Q: What are the target and the starting design?

A: The target is a YolD-like family protein from Halanaerobiaceae, possibly a single domain of it. The binder is a nanobody, numbered sequentially rather than by an antibody scheme.

Target: MLKDRGNKKWTGLMLTEHRKALRKIWEHRNDIDKPVLDEQQLERLDILIKEAIRDQFKVKMVYYDQRRLYELEGKVSIKGSSLYLDNKSLDKDNIIDLVLI

Starting design: QVQLQESGGGLVQSGGSLRLSCAASRNTEEMILMGWYRQAPGNQRELVASINDGGSTNYVDSVKGRFTISRDIAENTVYLQMNSLNPEDTAVYYCKGLWGSGGSVRVYWGKGTQVTVSS

Modelled complex:
Amino acid sequence: MLKDRGNKKWTGLMLTEHRKALRKIWEHRNDIDKPVLDEQQLERLDILIKEAIRDQFKVKMVYYDQRRLYELEGKVSIKGSSLYLDNKSLDKDNIIDLVLI
Amino acid sequence: QVQLQESGGGLVQSGGSLRLSCAASRNTEEMILMGWYRQAPGNQRELVASINDGGSTNYVDSVKGRFTISRDIAENTVYLQMNSLNPEDTAVYYCKGLWGSGGSVRVYWGKGTQVTVSS
Repeated sequence: MLKDRGNKKWTGLMLTEHRKALRKIWEHRNDIDKPVLDEQQLERLDILIKEAIRDQFKVKMVYYDQRRLYELEGKVSIKGSSLYLDNKSLDKDNIIDLVLI
Repeated sequence: QVQLQESGGGLVQSGGSLRLSCAASRNTEEMILMGWYRQAPGNQRELVASINDGGSTNYVDSVKGRFTISRDIAENTVYLQMNSLNPEDTAVYYCKGLWGSGGSVRVYWGKGTQVTVSS
């Protein structure tokens, strides 16, 4: 054997599957899993959110949405049971970090 | 634990100036934000000015351009320079601080200092 015949077919199949795998990795290269916060981190966020609402502080936050992290800025408020940044509804469980500004 | 001690209050004529100081007694936690609040008789306590650990400031509209909040990091002290005072500024002024270590946050209040502006 030259393995040319088996290698050509196998090489061609591997290159096709390899290109598909590389494209899939490239398309999701910036995706992350949601960060998991411990009990102290969650308590800190709760206090900071409450203080920001009470005194109408502007905040900068790190927010998880659809496998990505975003940096958002605005004022936090509550309408009913829902949390807002300015006029955008937020999921409190997706707030990763928050700074009062 | 952090203790906040205000000073610099007093009686001043309209148009005058005062400088309030708030010294934090302990530095085992890190400052997140400090601010000045005031309460006039019959009113709720309101935010006047705040400053965070990065130096960003916030002011209520009625004091913008007249009051300046600043900090001395080395002395662990926050100041409120109050210029062009008028009788409506008469209140007890309170220092408030948010301080923390790791994931914890604590809220501290001073005992207050009286500011009286006479006409």

Every structure and effect on binding here is a computed prediction, plausible but unmeasured.

Q: How does the nanobody sit?

A: Its CDR3 lies along a target helix: Val105 against the target's Arg44, Ile47 and Leu48, and Leu98 against Glu51. The binder's Lys96 forms salt bridges with Glu51 and Asp55, though it is also near the like-charged Arg54. Framework Tyr37 hydrogen-bonds to Asp55. The binder's Leu33, Leu47 and Ser50 gather around the target's Phe57. Leu33 also touches the target's Leu100, whose backbone hydrogen-bonds with the binder's Asn52.

Q: The first candidate has lysine in place of Ser101, a CDR3 residue with no steady target contact. What happens?

A: It ranks better and becomes the working design. The lysine finds no steady partner either, so the contacts do not explain the gain.

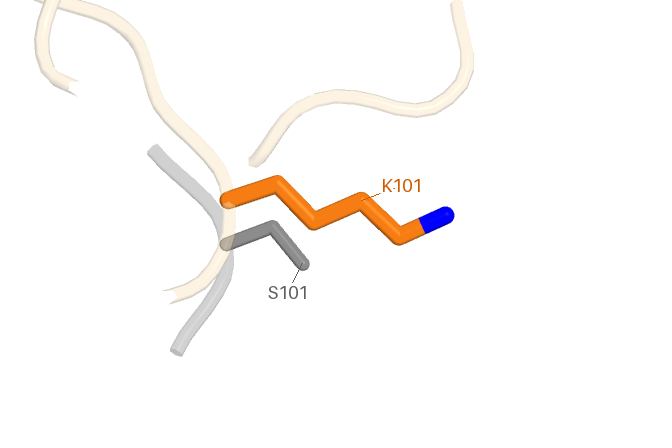
Lysine in place of Ser101, with no target residue near enough to draw; close-ups show old side chains in gray, new ones in orange and target residues in blue. Dashes in these pictures mark polar contacts in a single prediction; the discussion ignores those that don't recur across predictions.

Q: What about isoleucine in place of Val107, which rests against the target's Glu51 from CDR3?

A: That ranks far worse, and no reliable binding pose emerges. The extra methyl group may be hard to accommodate in this arrangement.

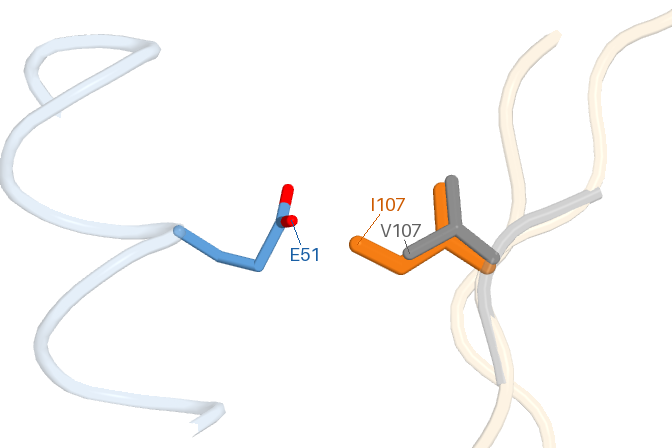
Isoleucine in place of Val107, overlaid on the earlier pose near the target's Glu51.

Q: And serine in place of Gly100, which has no lasting target contact in CDR3?

A: It is predicted to be strongly deleterious, leaving the binder's placement uncertain. Glycine allows backbone angles that other residues resist, and the loop may need them.

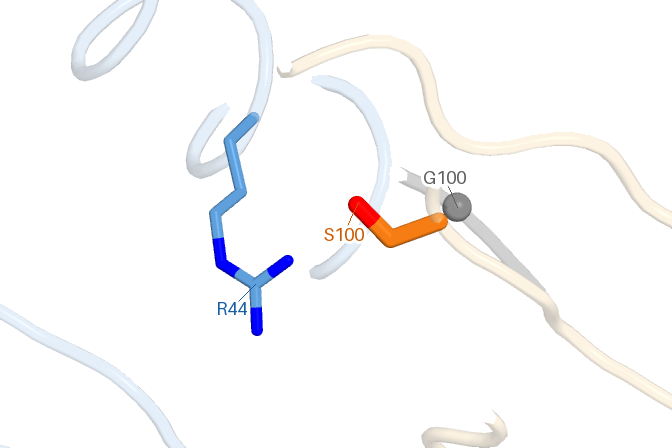
Serine in place of Gly100, overlaid on the earlier pose near the target's Arg44.

Q: The binder's Val105 now touches the target's Ile47 and Leu48. How does leucine in place of Val105 fare?

A: Much worse, with no dependable pose. Leucine suits such hydrophobic neighbours chemically, so its longer shape may be the difficulty in this setting.

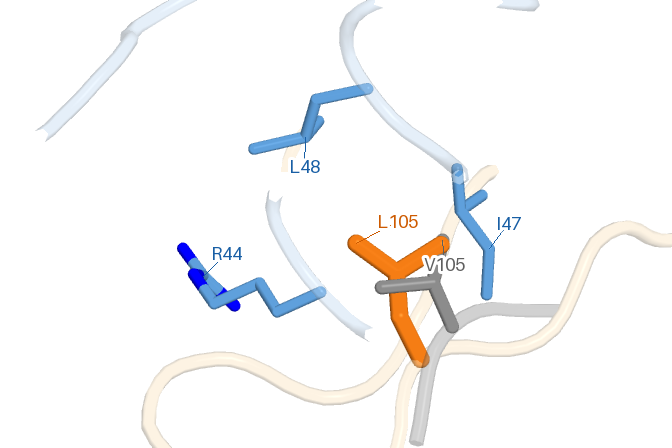
Leucine in place of Val105, with the target's Arg44, Ile47 and Leu48.

Q: Gly103 in CDR3 only grazes the target's Gln40, Glu43 and Arg44. What does tyrosine in place of Gly103 do?

A: It is predicted to be neutral and is not kept. The tyrosine lies against the target's Gln40, Gln41 and Arg44 and hydrogen-bonds to Gln41. Added contact does not automatically improve a design.

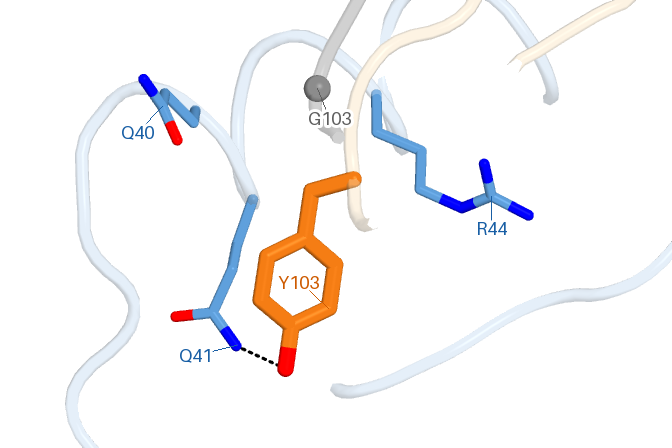
Tyrosine in place of Gly103, with the target's Gln40, Gln41 and Arg44.

Q: Next is glutamate in place of Ile32, a CDR1 residue that brushes the target's Arg44 and Leu48.

A: This candidate ranks far better and becomes the working design. Glu32 forms a salt bridge with the target's Arg44, so the likely gain is a charge pair where a hydrophobic side chain did little. The pose also shifts: the binder's Leu47 reaches Asp55 and its Ser104 reaches Gln40, while its Leu98 draws away from Glu51.

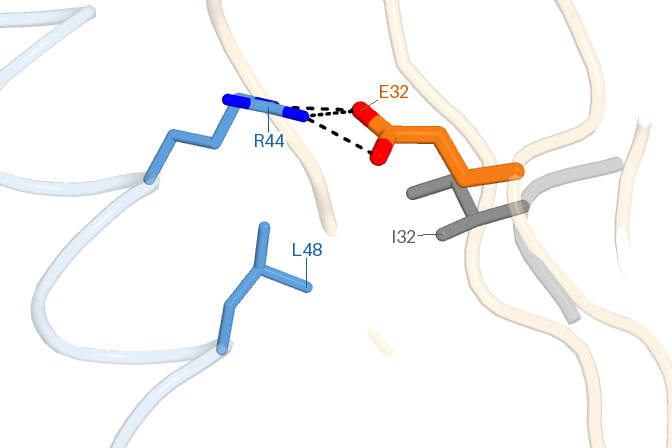
Glutamate in place of Ile32, with the target's Arg44 and Leu48.

Q: Now take serine in place of Glu30, glutamate in place of Gly54 and leucine in place of Val105. The first two positions, in CDR1 and CDR2, have no steady contact; Val105 meets the target's Arg44 and Ile47.

A: The combination is predicted to bind worse. Ser30 stays clear of the target, Glu54 skims its Lys60, and Leu105 meets its Arg44 and Leu48. The binder's Ser104 loses Gln40. No single substitution can be blamed.

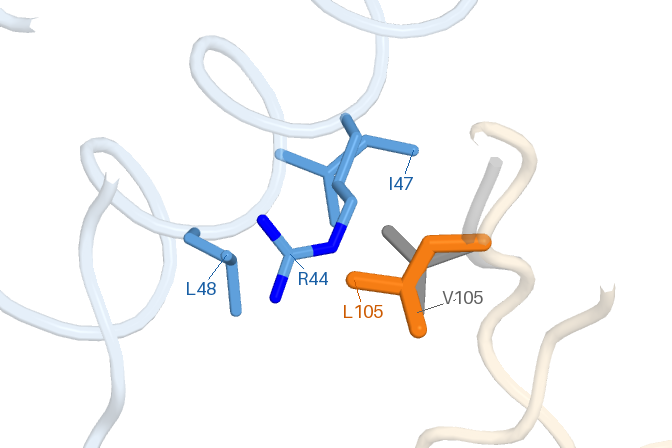
Leucine in place of Val105, with the target's Arg44, Ile47 and Leu48.

Q: What about asparagine in place of Ser56, tyrosine in place of Gly103 and isoleucine in place of Ser104? Ser56 in CDR2 grazes the target's Ile101, Gly103 grazes Gln40, Gln41 and Arg44, and Ser104 sits against Gln40.

A: Together they rank far worse. Asn56 still only brushes the target's Ile101, Tyr103 lies against Gln40 and Gln41 without a hydrogen bond, and Ile104 keeps the Gln40 contact. These contacts offer no clear cause.

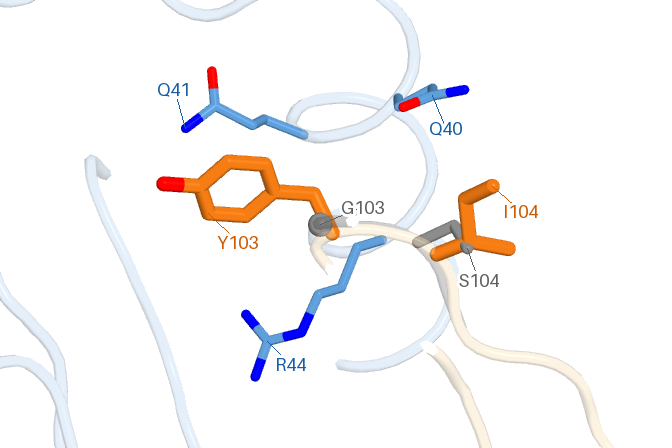
Tyrosine in place of Gly103 and isoleucine in place of Ser104, with the target's Gln40, Gln41 and Arg44.

Q: Another candidate has isoleucine in place of Leu33, phenylalanine in place of Ser50 and valine in place of Leu98. Leu33 and Ser50 touch the target's Phe57, Leu33 also touches Leu100, and Leu98 lightly touches Leu48, Glu51 and Leu100.

A: The set is predicted to be strongly deleterious, with no trustworthy pose. Reshaping the surface around the target's Phe57 may spoil the fit, but the effects cannot be separated.

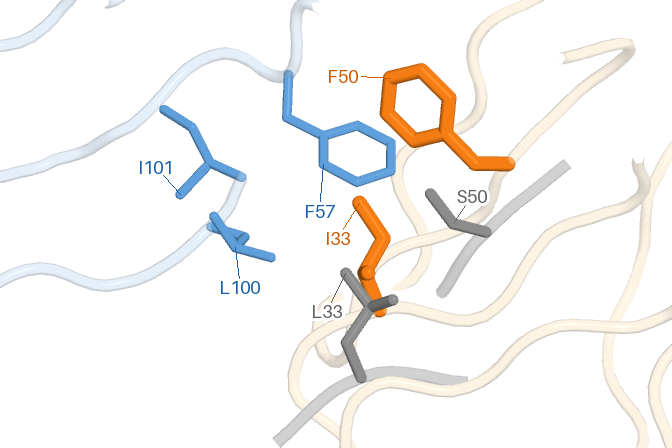
Isoleucine in place of Leu33 and phenylalanine in place of Ser50, with the target's Phe57, Leu100 and Ile101.

Q: What does isoleucine in place of Ser104 do alone, at that contact with the target's Gln40?

A: It ranks far worse, and the binder cannot be placed with confidence. A bulky hydrophobic group probably suits this polar spot, or the loop's shape, poorly. That could be enough to explain the earlier combination containing it.

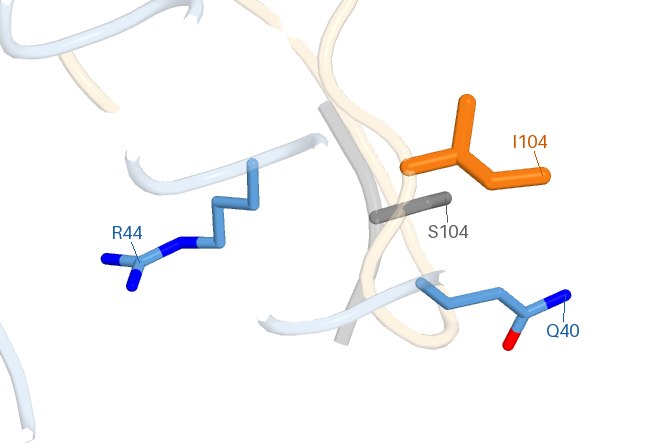
Isoleucine in place of Ser104, with the target's Gln40 and Arg44.

Q: Asn52 in CDR2 hydrogen-bonds to the backbone of the target's Leu100. What about methionine in place of Asn52?

A: Predicted binding is much worse, and the pose becomes uncertain. Methionine lacks asparagine's amide, so losing that hydrogen bond to the target's strand is the likely cause.

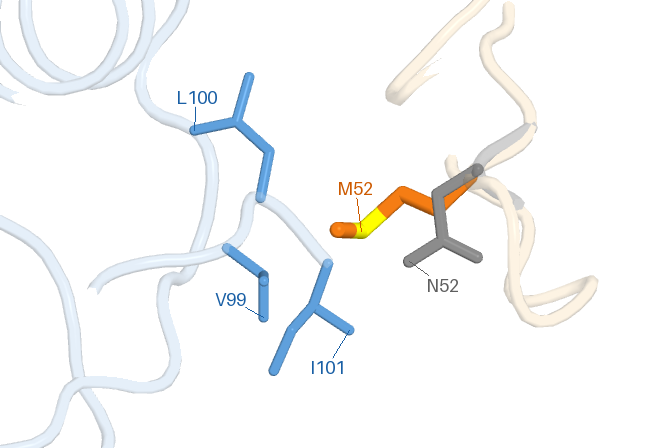
Methionine in place of Asn52, overlaid on the earlier pose near the target's Val99, Leu100 and Ile101.

Q: And threonine in place of Ser104, again against the target's Gln40?

A: It ranks worse, though less severely than isoleucine. Thr104 only skims the target's Gln40 and Arg44. Since the hydroxyl remains, added bulk or branching next to the backbone seems to be the problem.

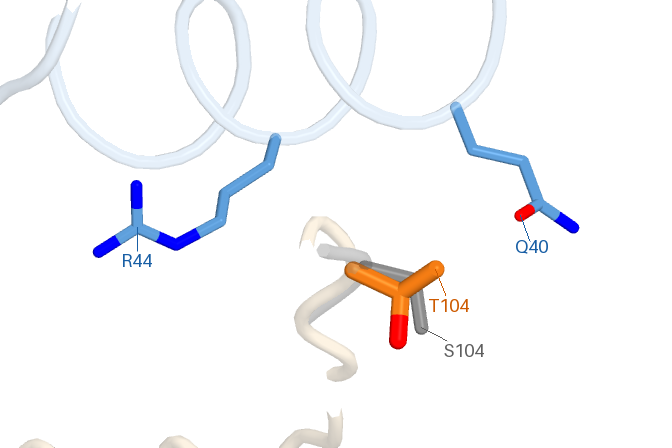
Threonine in place of Ser104, with the target's Gln40 and Arg44.

Q: How does isoleucine in place of Leu33 fare alone, where leucine touches the target's Phe57 and Leu100?

A: It ranks far worse, although Ile33 touches both. Elsewhere, the binder's Glu32 gains contact with Leu48 and its Leu98 with Glu51, while its Leu47 loses Asp55 and its Ser104 loses Gln40. Moving the side chain's branch point apparently changes how the whole binder sits.

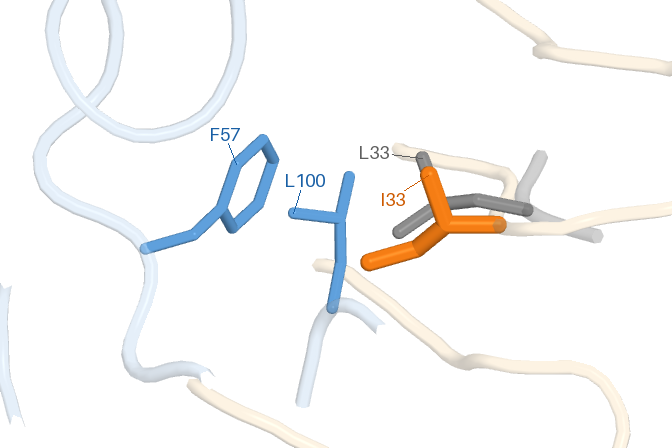
Isoleucine in place of Leu33, with the target's Phe57 and Leu100.

Q: What about aspartate in place of Thr28, a CDR1 residue with no steady target contact?

A: The substitution is predicted to be neutral and is not adopted. Asp28 also stays clear of the target. The binder's Ser104 loses Gln40, which suggests that serine's small size matters more than that contact.

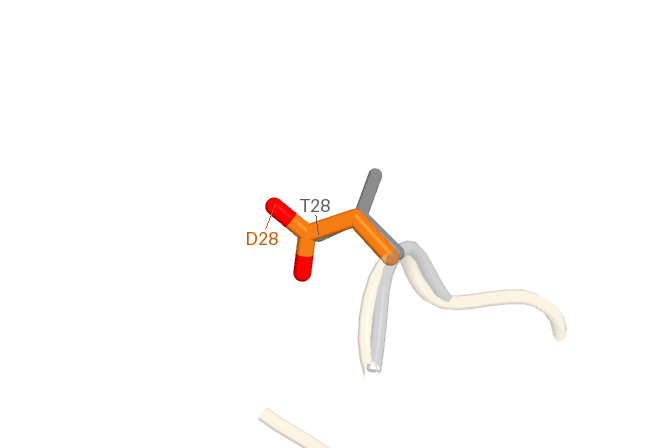
Aspartate in place of Thr28, with no target residue near enough to draw.

Q: Consider asparagine in place of Gly102, leucine in place of Gly103 and leucine in place of Ser104. All three CDR3 positions reach the target's Gln40, the glycines faintly, and Gly103 also grazes Gln41 and Arg44.

A: This ranks far worse, without a reliable pose. Bulk at 104 fits the earlier pattern, though losing both glycines may also restrict the loop.

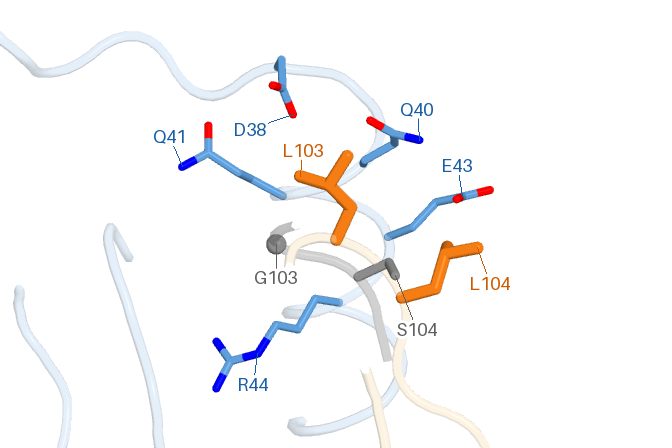
Leucines in place of Gly103 and Ser104, with the target's Asp38, Gln40, Gln41, Glu43 and Arg44.

Q: What about tyrosine in place of Gly103, leucine in place of Val105 and isoleucine in place of Val107? Gly103 grazes the target's Gln40, Gln41 and Arg44, Val105 meets Arg44 and Ile47, and Val107 brushes Ile47 and Glu51.

A: The candidate is predicted to bind better and becomes the working design. Tyr103 rests against the target's Gln40 and Gln41 and hydrogen-bonds to Gln41. Leu105 spans Arg44, Ile47 and Leu48, and Ile107 settles against Ile47 and Glu51.

Singly, before Glu32 arrived, the tyrosine was neutral and the other two ranked far worse. The shifted pose may make room for them, or they may support one another along the helix. The credit belongs to the set.

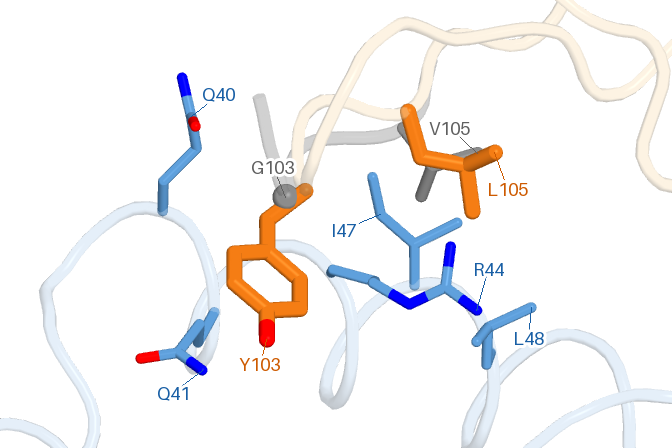
Leucine in place of Val105 and tyrosine in place of Gly103, with the target's Gln40, Gln41, Arg44, Ile47 and Leu48.

Q: What does glutamate in place of Ile107 do, where isoleucine lies against the target's Ile47 and Glu51?

A: It is predicted to be strongly deleterious. Glu107 forms a salt bridge with the target's Arg54 but sits close to the negative Glu51. That repulsion and the lost hydrophobic contact probably outweigh the new pairing.

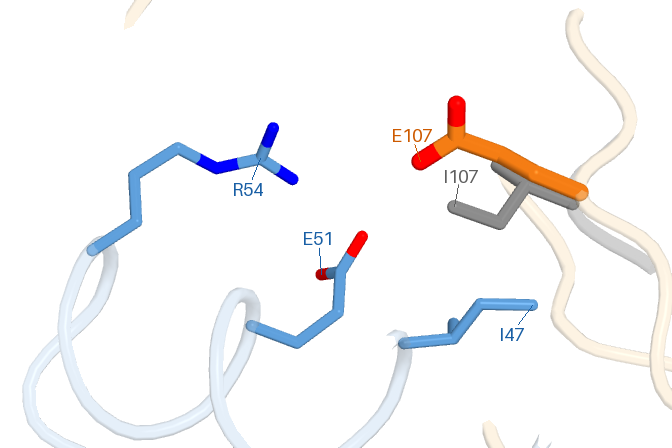
Glutamate in place of Ile107, with the target's Ile47, Glu51 and Arg54.

Q: And tyrosine in place of Glu32, leucine in place of Ser104 and arginine in place of Leu105? Glu32 pairs with the target's Arg44, Ser104 touches Gln40, and Leu105 covers Arg44, Ile47 and Leu48.

A: The candidate ranks far worse, with no credible pose. It removes the salt bridge, enlarges position 104 and brings a positive charge near the target's Arg44. Any of these could contribute.

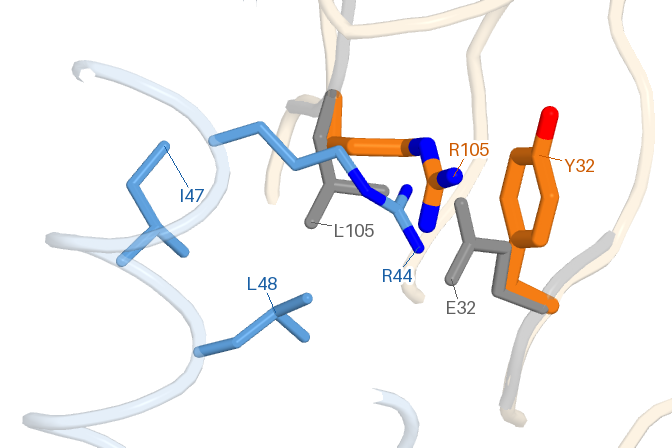
Arginine in place of Leu105 and tyrosine in place of Glu32, overlaid on the earlier pose near the target's Arg44, Ile47 and Leu48.

Q: Which design is best overall?

A: The one carrying Glu32, Lys101, Tyr103, Leu105 and Ile107. It ranks far better than the start, and its interface is predicted with confidence.

Final design: QVQLQESGGGLVQSGGSLRLSCAASRNTEEMELMGWYRQAPGNQRELVASINDGGSTNYVDSVKGRFTISRDIAENTVYLQMNSLNPEDTAVYYCKGLWGKGYSLRIYWGKGTQVTVSS

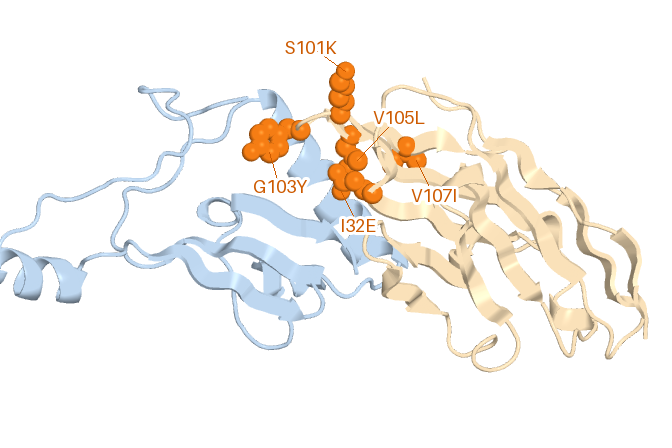
The whole final complex, with the target in pale blue, the binder in pale orange and side chains that differ from the start as orange spheres.

Q: What does this target want from a binder?

A: Along the target's helix, the predictions favor an acidic residue at binder position 32 to pair with Arg44. With that present, they favor Tyr103, Leu105 and Ile107 as a set: a hydrogen-bonding aromatic by Gln40 and Gln41, then hydrophobic side chains over Ile47 and Leu48. Lys101 is favored for reasons the contacts do not reveal.

Around the target's Phe57 and Leu100, they favor keeping the binder's Leu33 and the hydrogen-bonding Asn52. The binder's Leu47 and Ser50 also meet Phe57, its Tyr37 bonds to Asp55 and its Lys96 pairs with Glu51, though none of these is tested alone.

The predictions argue against replacing the binder's Gly100, enlarging Ser104, using isoleucine at 33, or putting a negative charge at 107 beside the target's Glu51.